# Fitting a minibinder to a YCII-related protein

The surface we are looking at belongs to a YCII-related domain-containing protein from Aspergillaceae. It is built from helices and adjoining loops, with hydrophobic side chains set among charged and polar ones.

Here is the target: MSSAPAKREFLCILPDKPGAQAKRLEVRPNHLEGVKPLVASGAIVAGGAMLNAHPADGETPSFKGSMMLAVAENEAQVLELLSKDIYTVSGVWDLENAQIIPFKSAVREAL

And here is our starting binder, 76 residues long: NELEEEVKIMQKVADDIAELAERVFKEGLDPDEYKKKAIEYLRENLNPEQFERGVDLLRIFFRVFSRMAQNPAYFQ

Predicted starting complex, target first:
Amino acid sequence: MSSAPAKREFLCILPDKPGAQAKRLEVRPNHLEGVKPLVASGAIVAGGAMLNAHPADGETPSFKGSMMLAVAENEAQVLELLSKDIYTVSGVWDLENAQIIPFKSAVREAL
Amino acid sequence: NELEEEVKIMQKVADDIAELAERVFKEGLDPDEYKKKAIEYLRENLNPEQFERGVDLLRIFFRVFSRMAQNPAYFQ
Repeated sequence: MSSAPAKREFLCILPDKPGAQAKRLEVRPNHLEGVKPLVASGAIVAGGAMLNAHPADGETPSFKGSMMLAVAENEAQVLELLSKDIYTVSGVWDLENAQIIPFKSAVREAL
Repeated sequence: NELEEEVKIMQKVADDIAELAERVFKEGLDPDEYKKKAIEYLRENLNPEQFERGVDLLRIFFRVFSRMAQNPAYFQ
């Protein structure tokens, strides 16, 4: 019996919906907890917040959305993962305008 | 709590939508017909905020599976 198709990286550009910042801040702790098992399993290998600008000291960041680097067999599996995130179910992410782009990492380093 | 319950509900909605979309395009069913049936089901079972999000997910999943179905290798 053949195995499942090879898993590949997908770059996910996930804009926030207009007016979503308050909800994003409210549920961010739940989002971060939900991402931990995905990181542990290798389904998410990078992620972060996209900003409208880097904030001044003490300023709350202004969020544009999220970036995630997902590992899956195809785009539908990535969408299933994204659709279950609390940011989706709480109305933070604008999945209709998200980009899920086949990707091949060359360099990934922590700051 | 109420947040955890809402998350579970919408995660199940997402799973059901993904299964429906995959079935529709794998089996060659009429996407317009099944999308309309799904919308009525969502309307009857979700509050207005959840319904709006469910319809968005339905549209997105149908679009993705429609695109994937243009390459039959995805379903073999």

Every structure and binding effect here, however believable, is computed rather than measured. We compare each mutant with the parent, meaning the best design so far.

## The two contacting helices

With V7L in binder helix 1 and R63K in helix 3, the binder is predicted to bind worse. Val7 rests against target Ile86 and Val89; leucine keeps Ile86 but trades Val89 for Val27 and Asn30 as the binder shifts. Lys63 replaces a hydrogen bond to target Glu96's backbone with a salt bridge. This mutant cannot separate the two effects.

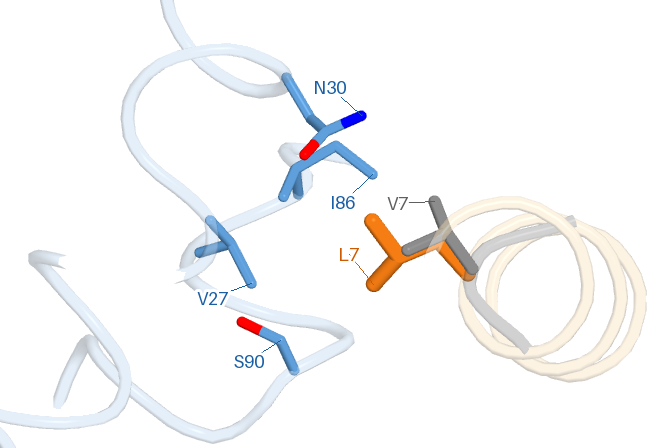
V7L near target Val27, Asn30 and Ile86, with the old binder overlaid on the new pose, the old side chain gray, the new orange and target residues blue. In every panel, a dashed line is a polar contact in that particular model; the description keeps to bonds found in a majority of the models.

The I60L and V64L mutant is predicted to bind about as well as the parent. On helix 3, position 60 keeps target Leu95 and Glu96 but loses Leu79, while 64 still covers Glu75, Ala76 and Leu79. Similar hydrophobic side chains apparently serve, even though binder Arg63 loses its hydrogen bond.

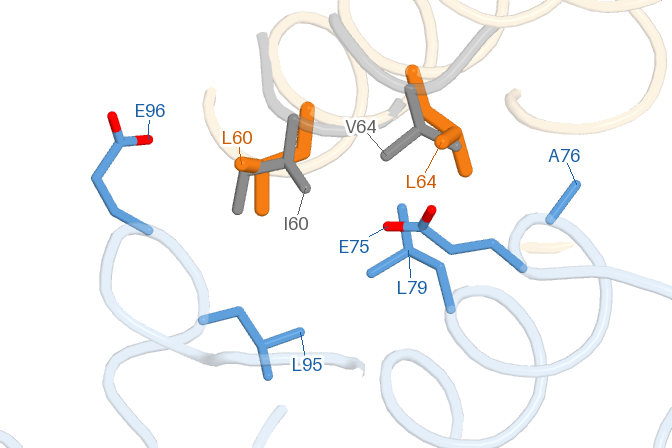
I60L and V64L among target Glu75, Ala76, Leu79, Leu95 and Glu96.

For A18V, on helix 1, the direction of predicted binding is downward. Alanine and valine both touch target Glu80. Binder Arg63 again loses its hydrogen bond, but we just saw that tolerated, so the contacts leave this unexplained.

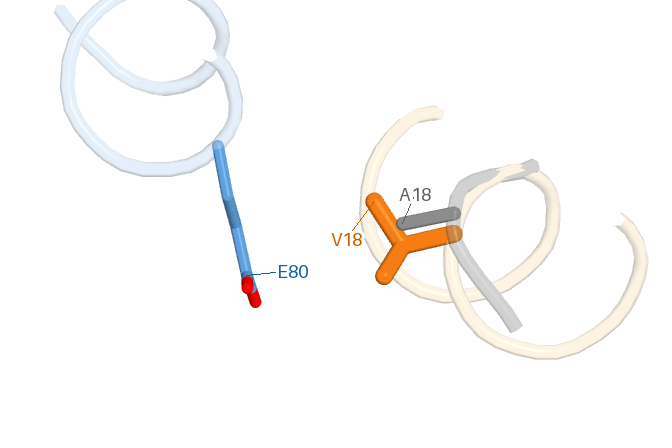
A18V beside target Glu80.

The consequence of V7L alone is weakened binding in the model. Leucine again leaves target Val89 for Asn30, the binder shifts, and its Gln11 loses a hydrogen bond to target Lys84's backbone. The extra bulk probably disturbs how helix 1 sits.

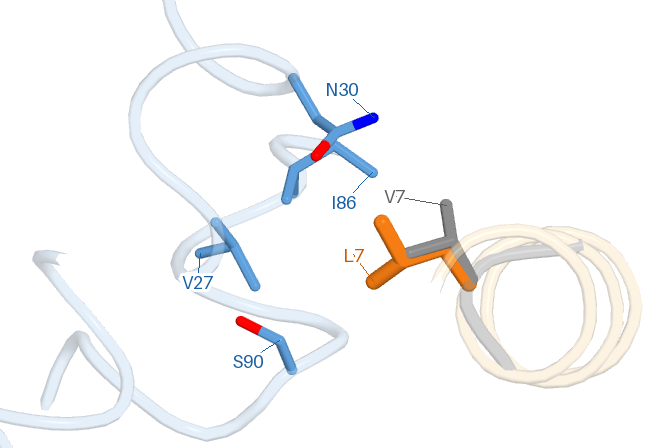
V7L near target Asn30 and Ile86, with the old binder overlaid on the new pose.

## Around target Ser83 and Glu80

Consider F61Y, on helix 3, which is expected to worsen binding. The ring keeps target Leu79, Glu80 and Ser83, and gains a hydrogen bond to Ser83. Perhaps taking a hydroxyl out of water costs more than that bond repays.

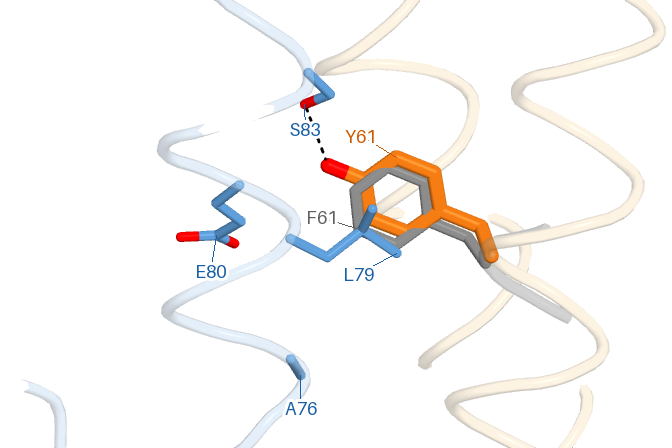
F61Y beside target Leu79, Glu80 and Ser83.

With L57Q, a turn earlier, the binder is predicted to bind less well. Leucine sits against target Ser83, whereas glutamine only grazes Ser83 and Thr88. A polar amide seems a poor substitute for that close nonpolar contact.

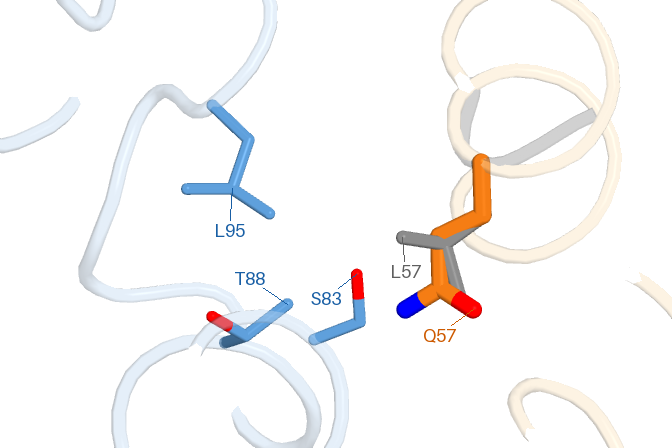
L57Q near target Ser83, Thr88 and Leu95.

The A18E and R59E mutant is computed to be a far weaker binder than the parent. Glu18 gains a salt bridge to target Lys84 but sits near negatively charged Glu80. Position 59 loses its bridge to target Glu96, and the binder moves. Repulsion and lost attraction could both contribute.

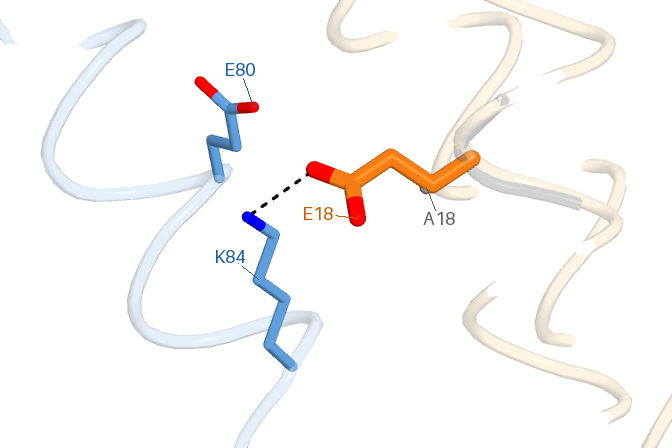
A18E near target Glu80 and Lys84, with the old binder overlaid on the new pose.

For F65Y with Y74F, predicted binding goes up. Position 65, on helix 3, touches target Ala76 before and after, while loop position 74 lets go of target Asn74. These contacts do not explain the gain, and we cannot credit either swap alone. Both go into the new parent.

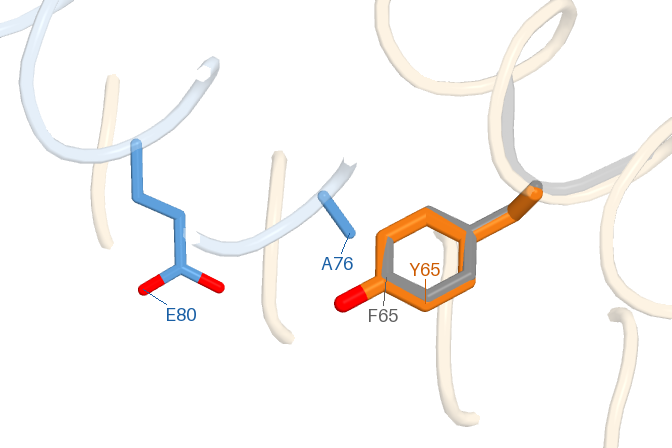
F65Y beside target Ala76 and Glu80.

## Around target Val89 and the loops

The predicted consequence of M10L, on helix 1, is strengthened binding. Methionine leans on target Val89; leucine only brushes Val89 and Ser90. The binder resettles, bringing its Leu3, Val7 and Ala14 against target Glu26, Asn30 and Val89, respectively. The gain may come from this new seating. We carry M10L forward, so the parent now has a different set of contacts.

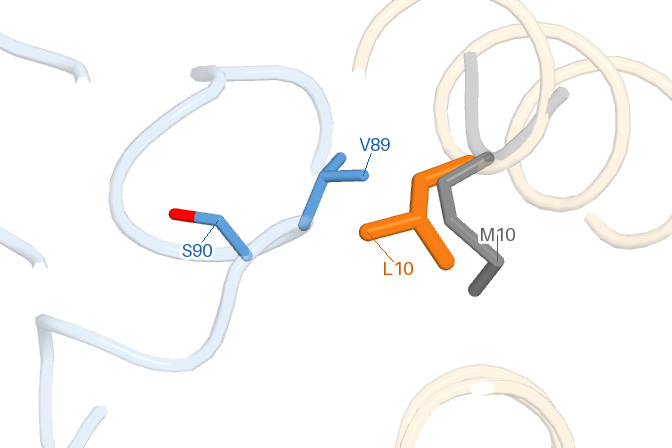
M10L near target Val89 and Ser90, with the old binder overlaid on the new pose.

Now take its neighbour, Q11L, which is expected to worsen binding greatly. In this parent, glutamine merely skims target Lys84, Ile86 and Val89, while leucine settles against the latter two. Binder Met68 loses target Gln77, but the contacts hardly account for so large a drop.

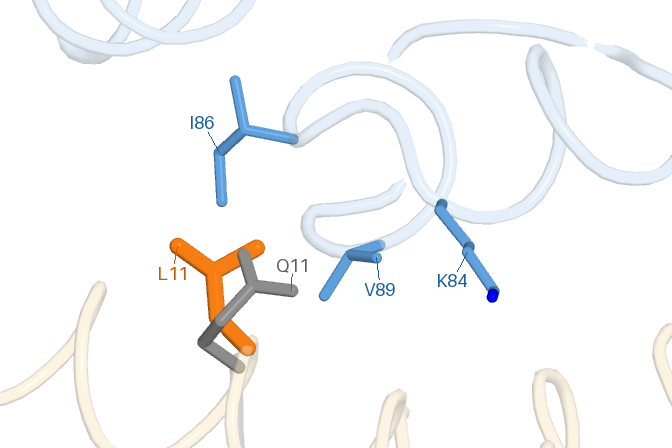
Q11L beside target Lys84, Ile86 and Val89.

With D56L on helix 3, the binder is predicted to bind far worse. Aspartate forms a salt bridge with target Lys17; leucine cannot, and lies against target Glu96 instead. Helix 1 also gives up its recently gained contacts, suggesting that the charge pair helps hold the pose.

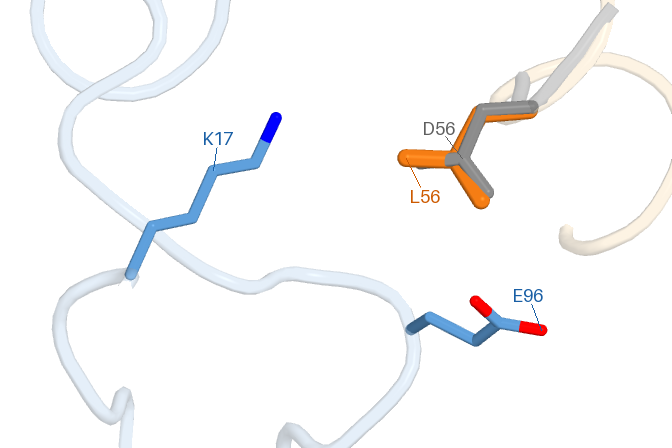
D56L near target Lys17 and Glu96, with the old binder overlaid on the new pose.

The E6D and A14L mutant is modelled as a weaker binder than the parent. Position 6 has no lasting target contact either way. Position 14 moves from target Val89 to Ser83 and Lys84, the pose changes, and binder Arg53 loses a hydrogen bond to target Thr88's backbone. Bulk at 14 is the likelier cause, though it is not isolated.

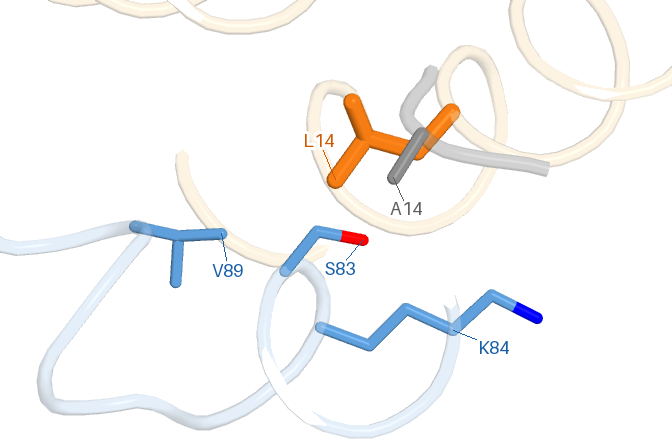
A14L near target Ser83, Lys84 and Val89, with the old binder overlaid on the new pose.

## Along the face of binder helix 3

For D56E with Y65K, predicted binding moves downward. Glu56 preserves the bridge to target Lys17. Tyr65, which in this parent touches and hydrogen-bonds to target Glu80, gives way to a lysine that forms a salt bridge there. Losing the ring may matter, but so may the longer acid, or binder Glu22 approaching target Glu80.

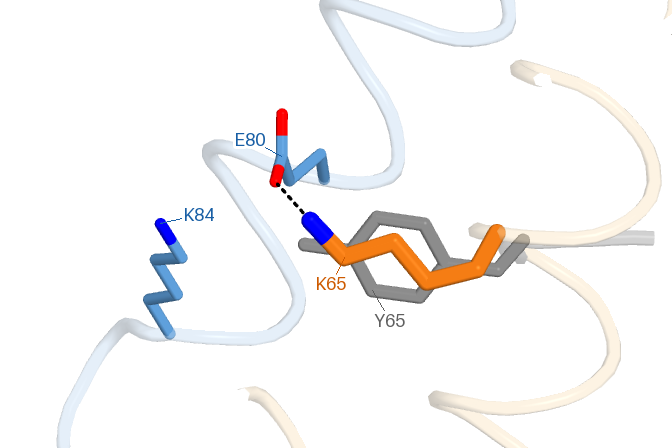
Y65K beside target Glu80 and Lys84.

The computed consequence of L3A with I60M is roughly preserved binding. On helix 1, Ala3 drops the contact with target Glu26. Met60 rests on target Leu95, which isoleucine only grazed, and the binder shifts. The effects may cancel, or both may be small.

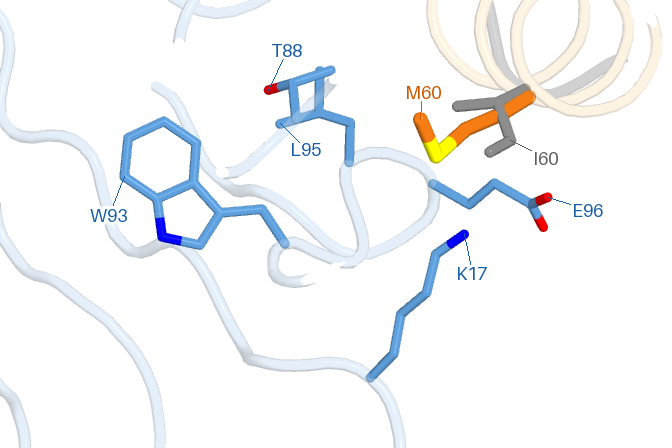
I60M near target Thr88, Trp93 and Leu95, with the old binder overlaid on the new pose.

Consider L57I, which is expected to weaken binding sharply. Leucine spans target Thr88 and Val89, while isoleucine keeps only Thr88, and binder Val64 and Met68 lose contacts further along. Together with the glutamine result, this suggests that the site favors leucine's shape as well as its hydrophobicity.

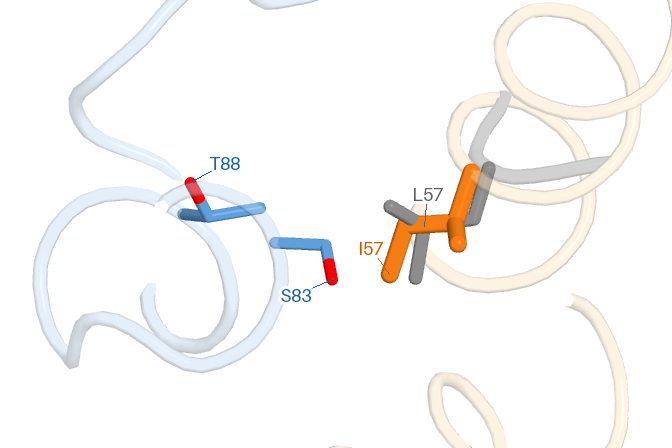
L57I beside target Ser83 and Thr88.

With R63T in place, the binder is predicted to bind much worse. Arginine makes only glancing contact with target Glu96, and threonine makes no steady contact. Lost long-range attraction or threonine's low helix preference might contribute, but the contacts alone do not explain the size.

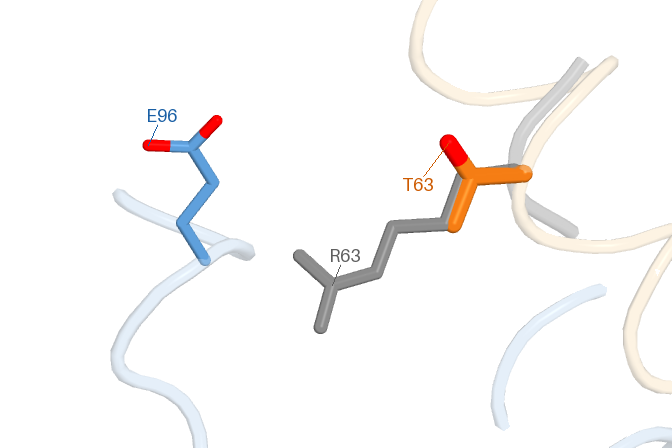
R63T near target Glu96.

## The whole interface

The best design carries M10L, F65Y and Y74F. It is predicted to bind far better than the start, with a confidently modelled interface.

Its sequence is: NELEEEVKILQKVADDIAELAERVFKEGLDPDEYKKKAIEYLRENLNPEQFERGVDLLRIFFRVYSRMAQNPAFFQ

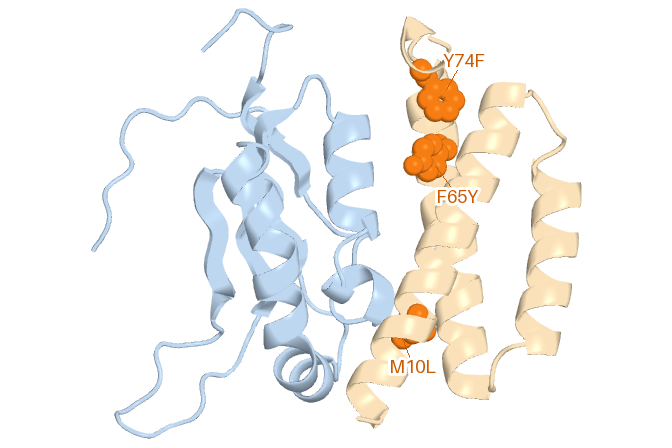
The final complex, with the target pale blue, the binder pale orange and side chains that differ from the start as orange spheres.

So what does this target want? The predictions favor an interface carried mainly by binder helix 3. Its hydrophobic middle places Leu57 on target Thr88 and Val89, Phe61 on Ser83 and Lys84, and Val64 on Leu79 and Glu80. On either side, binder Arg53 hydrogen-bonds to the target backbone, while Asp56 and Arg67 pair with target Lys17 and Glu75. Binder Arg63 is favored despite its light contact, and Tyr65, which meets target Glu80, is favored in company with binder Phe74.

On helix 1, the predictions favor compact side chains at 7, 14 and 18, leucine at 10 and glutamine over leucine at 11. They tolerate the paired hydrophobic swaps tried at 3, 60 and 64. They argue against removing the charge at 56 or 63, adding polarity at 57 or 61, changing the branching at 57, and enlarging those compact helix 1 residues.